# Side-chain replacements in a nanobody against PilT

The target was the twitching motility protein PilT from Rickettsiales, possibly a single domain of it: MKAVFDTNILIDYLSGNLLTYKELKLYKNPQISIITKMEILVGASKDNQEMIREFLDNFTIINLNEEIAEVTVGIRKEHKIKLPDAIIWATAKYSNSLLITRNTKDFPAQAPDIKIPYNI

The starting binder was a nanobody of 123 residues: EVQLVESGGGVVQPGRSLRLSCAASGFFVSFDYMHWVRQAPGKGLEWIGNIRPRGTTNYNPSLKSLVTISRDDSTNTLYLQMNSLRAEDTAIYYCARSQLSFGPELSRGLDYWGKGTLVTVSS

The two are predicted to dock like this:
């Protein structure tokens, strides 16, 4: 089973959350969107940049391309979701993967390709 | 819980080699900077070296020719290979990690330590 992890999950791991470790352990090749990489790096201090980049290299980073952009447009037309979240969800769809996220406010609760791994 | 368990210590003769292991649980050894540190009887802590997430190693210059740090991500295990052991290498050997944290400030210092494994080099 393949998974794309939303930004909030990576933040949970970096905060020492053991439930996040258990969820990540379920997947051999964890994936993230380039948007998630950007969001994590924007939040990191200048002194942390190299260390955070090395951490992120443990994930398969999926770049934005024309096919993901088209899926993103479809998501935006169907749902009222901000563009960064729509790209992340589109990345999971493009990769034939579950989207693993804690964001229950922006993503449809019943979507079959979204997994909420734990509550905080 | 985060745990680090060292093993492989014991009594060895001078000139021999020894490999220590550090089994990790609760986190991935490939996600963090992992370190080996030792403490000889009556002495302070001495940093041996580390391994970075990308696999690059750095060593205490005084020990560089005698030690090799490696890791097996599939078993979540850190290793210390020590060669040409001398009596002064008698120490308790610890594995430890520097956890990265999100935000403006890095996790500082070594935040989790194993219990240590004793190596005695005796003729």

Numbering runs sequentially along each chain and follows no antibody scheme. All structures and binding outcomes described here were predicted by computation, and none came from an assay.

The site was largely helical. It combined hydrophobic target residues, including Y13, L14, L24, M51, I52 and F55, with the acidic E50, E54 and D57. The binder's CDR1 loop lay near target Y13 and F55, CDR2 faced the acidic residues, and CDR3 reached towards target L14 and N48. Each design was made from, and compared with, the best one so far, called the incumbent.

## Design 1: L100->V

Under the L100->V replacement, interaction with the target was predicted to be favoured. Leucine at this CDR3 position had rested against target M51, whereas valine met I52 and F55 as well. The shorter, beta-branched side chain may have fitted more closely against this hydrophobic stretch of helix. Elsewhere, binder D32 and Q99 gained hydrogen bonds to target Y13, while binder F28 lost contact with it. This design became the incumbent.

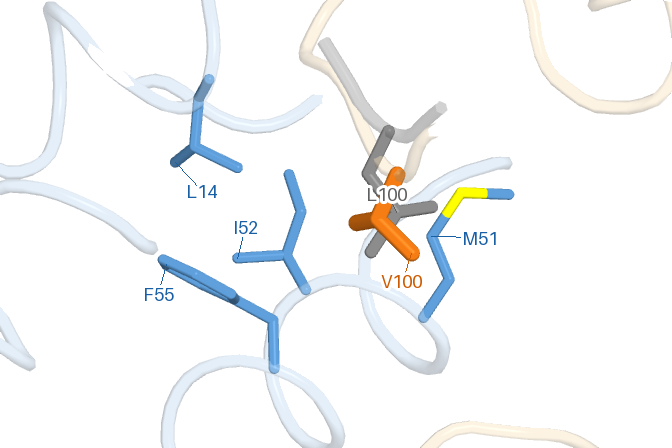
L100->V is shown with the old side chain in gray, the new one in orange, and target L14, M51, I52 and F55 in blue. Each close-up shows one of several predicted models, with close polar atoms joined by dashes; the text goes by what most predictions agree on, which may be fewer bonds.

## Design 2: F31->H and E105->K

Much weaker binding was computed for F31->H with E105->K. In the incumbent, F31 of CDR1 sat among target Y13, L24, F55, N58 and F59, and E105 of CDR3 lay against target D47 and M51. The variant could not be placed reliably on the target. Polar histidine plausibly suited the largely aromatic pocket poorly, although the charge reversal could also have contributed. Neither replacement was kept.

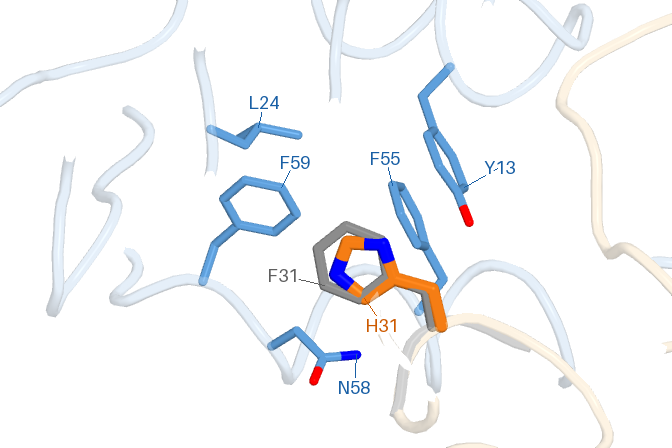
F31->H, with the variant laid onto the incumbent's pose, is shown among target Y13, L24, F55, N58 and F59.

## Design 3: F31->W and Q99->M

For predicted binding, F31->W with Q99->M was strongly detrimental, and the pair was dropped. No dependable model of the complex emerged. Tryptophan may have been too bulky for the pocket around binder F31, while methionine in CDR3 could not supply glutamine's side-chain hydrogen bond to the backbone of target Y13.

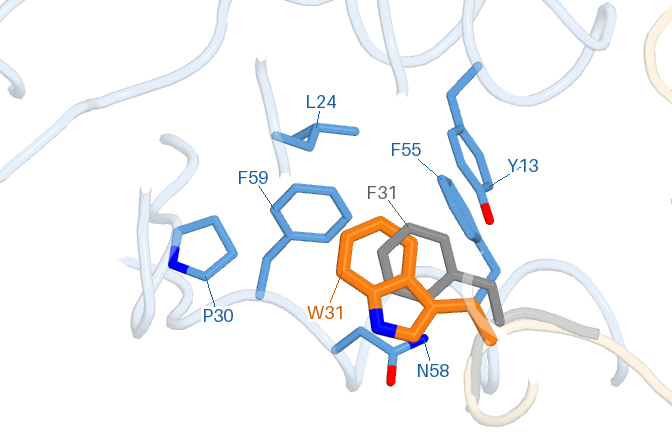
F31->W is shown with target Y13, L24, P30, F55, N58 and F59.

## Design 4: F102->L

With F102->L, the modelled interaction was essentially unaffected. The phenyl ring in CDR3 had touched target I11, L14, I40, G43, A44 and I52. Of these, leucine retained L14, A44 and I52, and a main-chain hydrogen bond moved from target L14 to S45. A smaller hydrophobic residue apparently sufficed, but the incumbent stood.

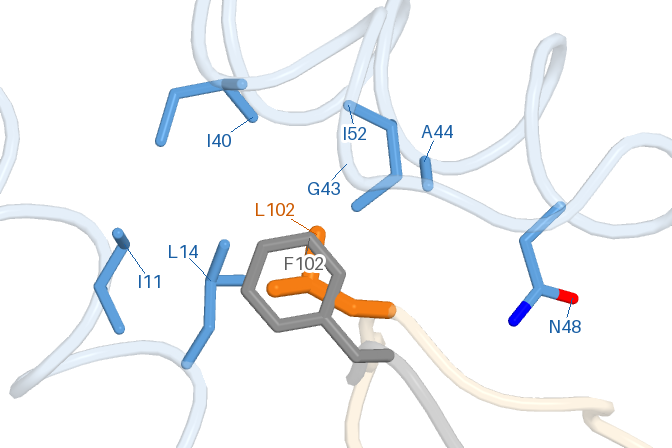
F102->L is shown with target I11, L14, I40, G43, A44, N48 and I52.

## Design 5: E105->H

Computed binding was about the same for E105->H, which was not adopted. Glutamate's contacts with target D47 and M51 gave way to a glancing approach to N48, suggesting that they had contributed little.

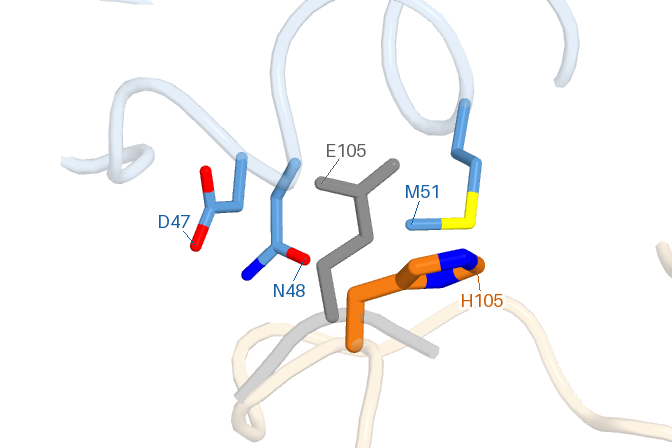
E105->H is shown with target D47, N48 and M51.

## Design 6: S101->G

As far as predicted binding went, S101->G was detrimental. This CDR3 serine had only grazed the target. Glycine gained a backbone hydrogen bond to target N48, but neighbouring binder F102 lost its main-chain bond to target L14. The added flexibility may have loosened the loop, and serine was retained.

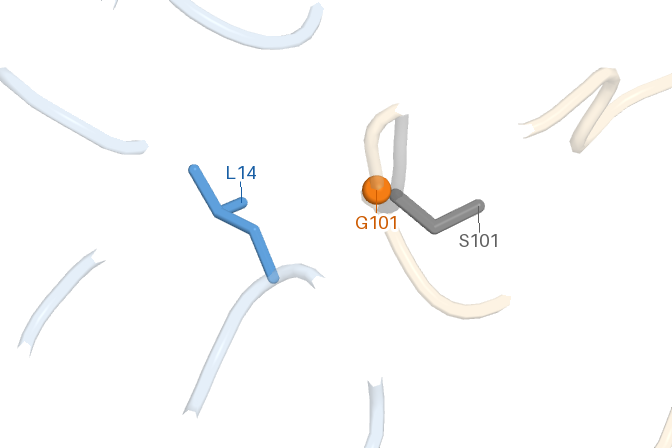
S101->G is shown beside target L14.

## Design 7: F31->M and R54->G

Under F31->M with R54->G, interaction was predicted to be heavily disfavoured. The binder's placement became uncertain. Methionine removed the ring from the aromatic pocket, and glycine removed the CDR2 side chain that had lain against target E54 and formed a salt bridge with D57. Either loss could have been responsible, and the incumbent remained.

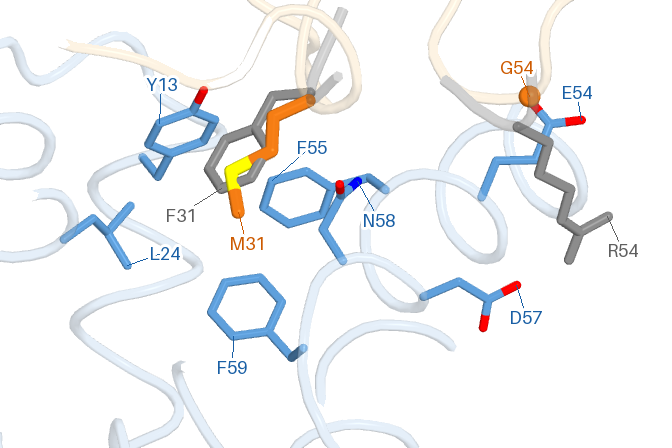
F31->M and R54->G are shown with target Y13, L24, E54, F55, D57, N58 and F59.

## Design 8: F102->L and G103->D

Tighter binding was computed for F102->L with G103->D. Leucine again lay against target L14, A44 and I52. Aspartate lost glycine's backbone hydrogen bond to target N48 and scarcely touched that residue, but binder S101 gained a backbone bond to it, and binder S107 met target M51.

Since F102->L alone had been neutral, the gain pointed to G103->D, at least alongside leucine. Aspartate perhaps acted by restricting the shape of CDR3. Both replacements entered the incumbent.

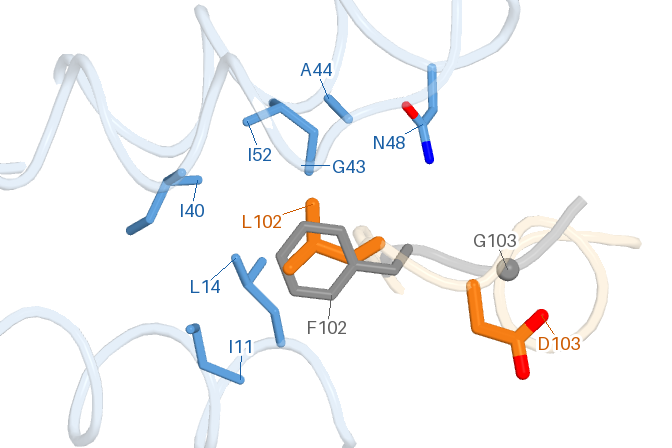
F102->L and G103->D are shown with target I11, L14, I40, G43, A44, N48 and I52.

## Design 9: F28->I and F31->L

For modelled binding, F28->I with F31->L was severely detrimental, and both were discarded. Binder F28 had rested on target Y21, L24 and K25, near the pocket holding binder F31. With both CDR1 rings replaced, no trustworthy pose was found. Hydrophobicity alone seemed insufficient at one or both positions.

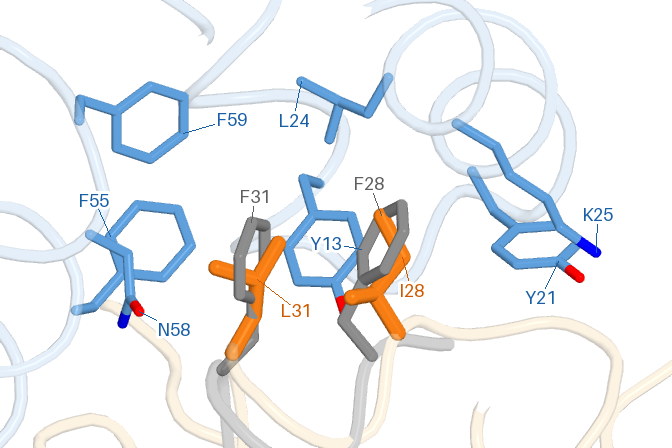
F28->I and F31->L are shown with target Y13, Y21, L24, K25, F55, N58 and F59.

## Design 10: G26->I and S98->Q

With G26->I and S98->Q, interaction was predicted to be favoured. In CDR1, glycine had only skimmed target L18 and Y21, whereas isoleucine settled against L18. In CDR3, serine had made no lasting contact, and glutamine just reached target M51. The added hydrophobic contact offered a plausible explanation, but neither replacement was tested alone. Both were carried forward.

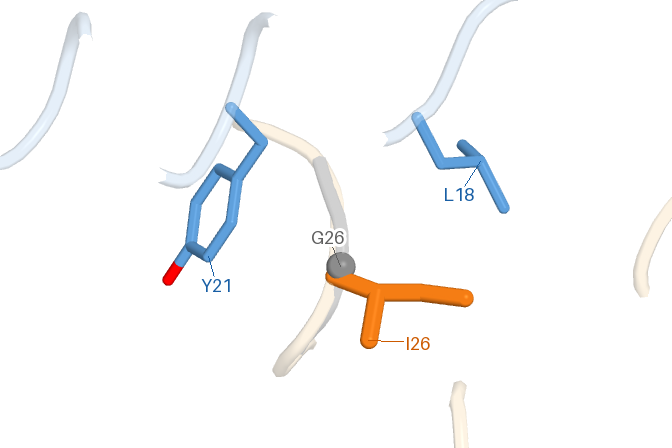
G26->I is shown with target L18 and Y21.

## Design 11: F27->W and Q99->Y

Computation gave much weaker binding for F27->W with Q99->Y. Binder position 27 in CDR1 barely reached target Y13 and Y21 with either ring. Tyrosine kept glutamine's hydrogen bond to the backbone of target Y13 and added others to L14 and G16. However, binder L102 lost target I52, and binder L106 lost target S15. These contacts did not readily explain so large a decline. The incumbent was unchanged.

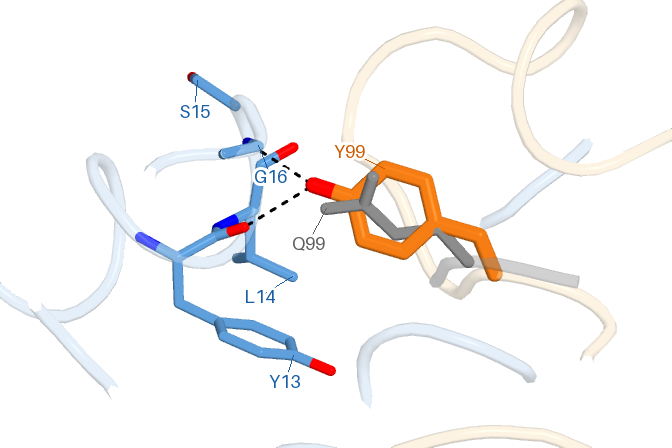
Q99->Y is shown with target Y13, L14, S15 and G16.

## Design 12: Q99->R

In terms of predicted binding, Q99->R was roughly neutral and was not kept. Arginine bonded to the target backbone at L14 and S15 instead of Y13. Binder F28 regained target Y13, while binder D32 and S101 lost hydrogen bonds, so gains and losses may have cancelled.

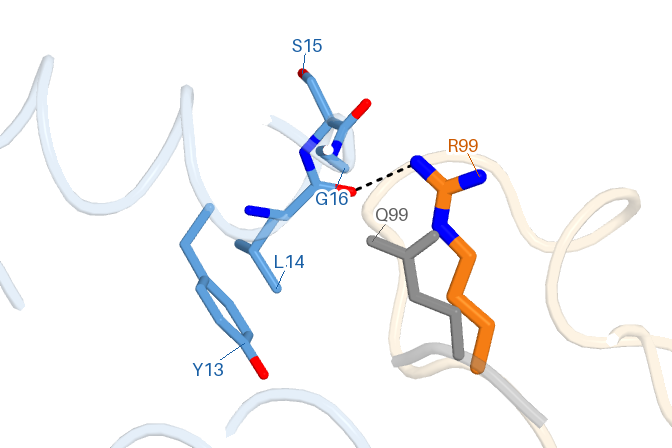
Q99->R is shown with target Y13, L14, S15 and G16.

## Design 13: F31->K and Y33->W

Under F31->K with Y33->W, the modelled interaction was greatly disfavoured, and the pair was rejected. Lysine stayed in the pocket, losing target L24 but forming a hydrogen bond to N58. Tryptophan, also in CDR1, touched target M51 as tyrosine had. Burying a charge among aromatic residues was a likely cost, although the larger ring could not be excluded as a cause.

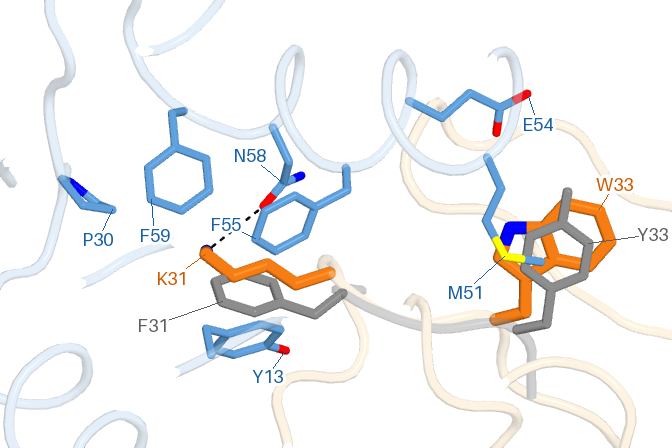
F31->K and Y33->W are shown with target Y13, P30, M51, E54, F55, N58 and F59.

## Design 14: I26->G and R52->N

Largely unaltered binding was computed for I26->G with R52->N. Glycine gave up the packing against target L18. In CDR2, asparagine exchanged arginine's salt bridges with target E50 and E54 for a hydrogen bond to E54, to which binder Y33 also bonded. Either the lost contacts mattered little or the new ones compensated. The incumbent kept I26 and R52.

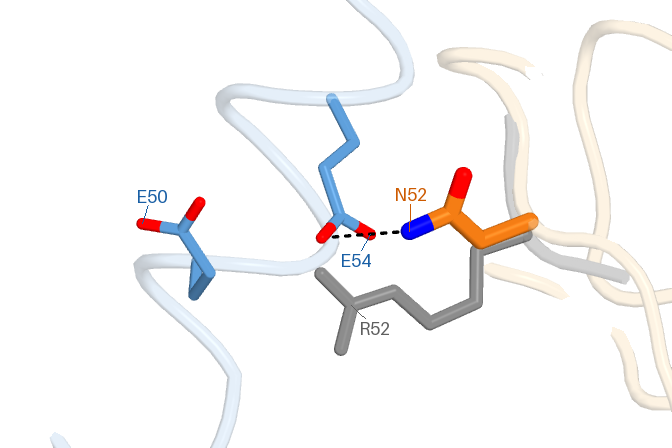
R52->N is shown with target E50 and E54.

## Design 15: F31->A

F31->A was detrimental to predicted binding. Alanine still touched target Y13 and F55 but no longer reached L24, N58 or F59, probably leaving the pocket underfilled. This single replacement isolated a contribution from phenylalanine, which was retained. The decline was smaller than in the paired designs at this position, where the second replacement or an ill-fitting side chain may have added a penalty.

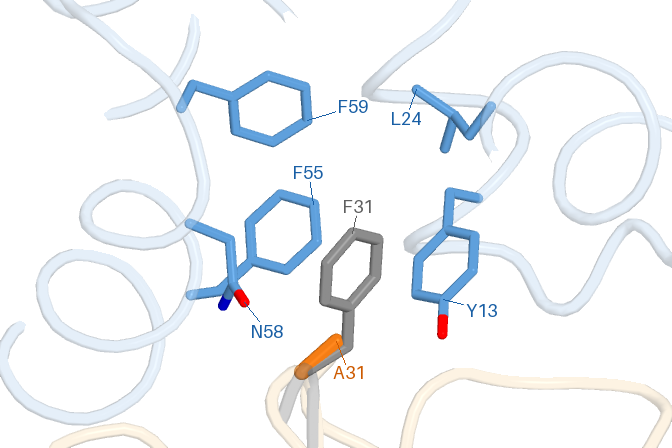
F31->A is shown with target Y13, L24, F55, N58 and F59.

## Design 16: Y112->P

With Y112->P, interaction was expected to be almost unaffected. Tyrosine at the end of CDR3 had merely brushed target L18, and proline made no persistent contact, consistent with a peripheral position. The incumbent stood.

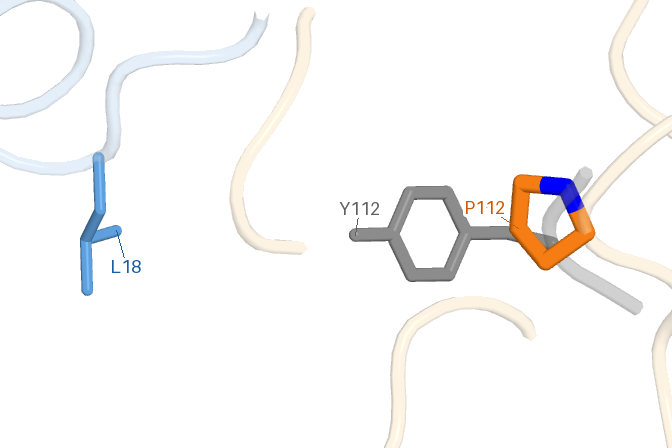
Y112->P is shown with target L18.

## Design 17: F28->Y and D32->E

Weaker binding was computed for F28->Y with D32->E, both in CDR1. Tyrosine kept target K25 but lost Y21 and L24, while glutamate preserved aspartate's hydrogen bond and packing with target Y13. Either the added hydroxyl or the longer acid may have shifted the loop, as binder I26 and F27 now lay against target Y21. Neither replacement was adopted.

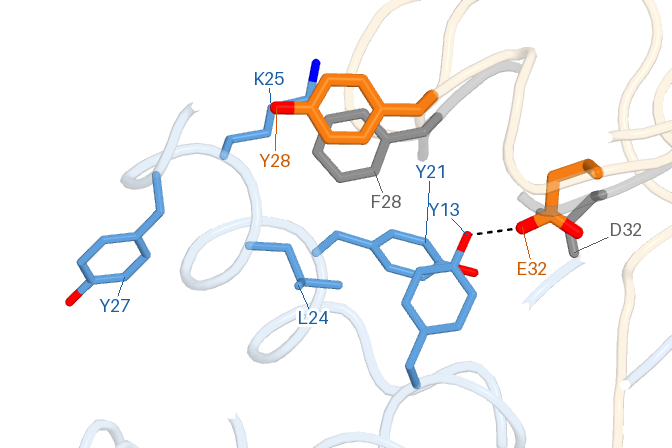
F28->Y and D32->E are shown with target Y13, Y21, L24, K25 and Y27.

## The resulting design

The best overall was design 10, which carried G26->I, S98->Q, L100->V, F102->L and G103->D. It was predicted to bind far better than the starting nanobody, and its interface was modelled with confidence.

Its sequence was: EVQLVESGGGVVQPGRSLRLSCAASIFFVSFDYMHWVRQAPGKGLEWIGNIRPRGTTNYNPSLKSLVTISRDDSTNTLYLQMNSLRAEDTAIYYCARQQVSLDPELSRGLDYWGKGTLVTVSS

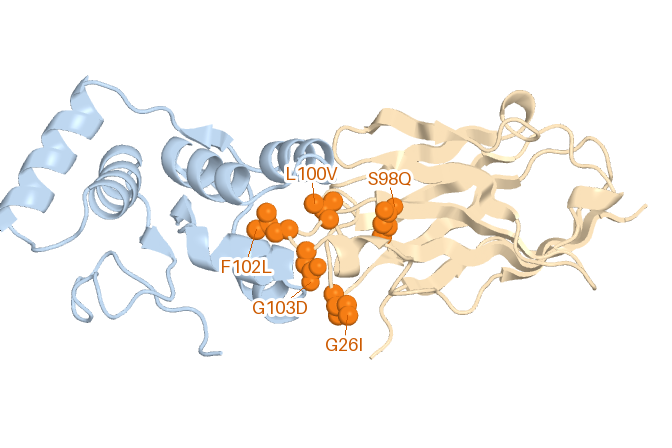
The final complex is shown with the target in pale blue, the binder in pale orange, and side chains that differ from the start as orange spheres.

## What the target asked of a binder

In CDR1, the predictions favoured phenylalanine at position 31, in the pocket lined by target Y13, F55 and F59. They also supported keeping binder F28 against target Y21, L24 and K25, though it was never replaced alone. In CDR2, binder R52 and R54 complemented the target's acidic patch, with asparagine tolerated at 52 in one paired design.

In CDR3, the predictions favoured compact V100 against target M51, I52 and F55, and leucine at binder position 102 together with D103. Glutamine or arginine served at binder position 99 to donate hydrogen bonds to the target backbone. Binder I26 and Q98 were favoured as a pair, while positions 105 and 112 each tolerated a single replacement.

The predictions argued against glycine at binder position 101 and against every tested departure from F31. With less certainty about the individual cause, they also disfavoured designs carrying methionine or tyrosine at 99, or glycine at 54. Side-chain fit and loop shape appeared to be better guides than added hydrogen bonds alone.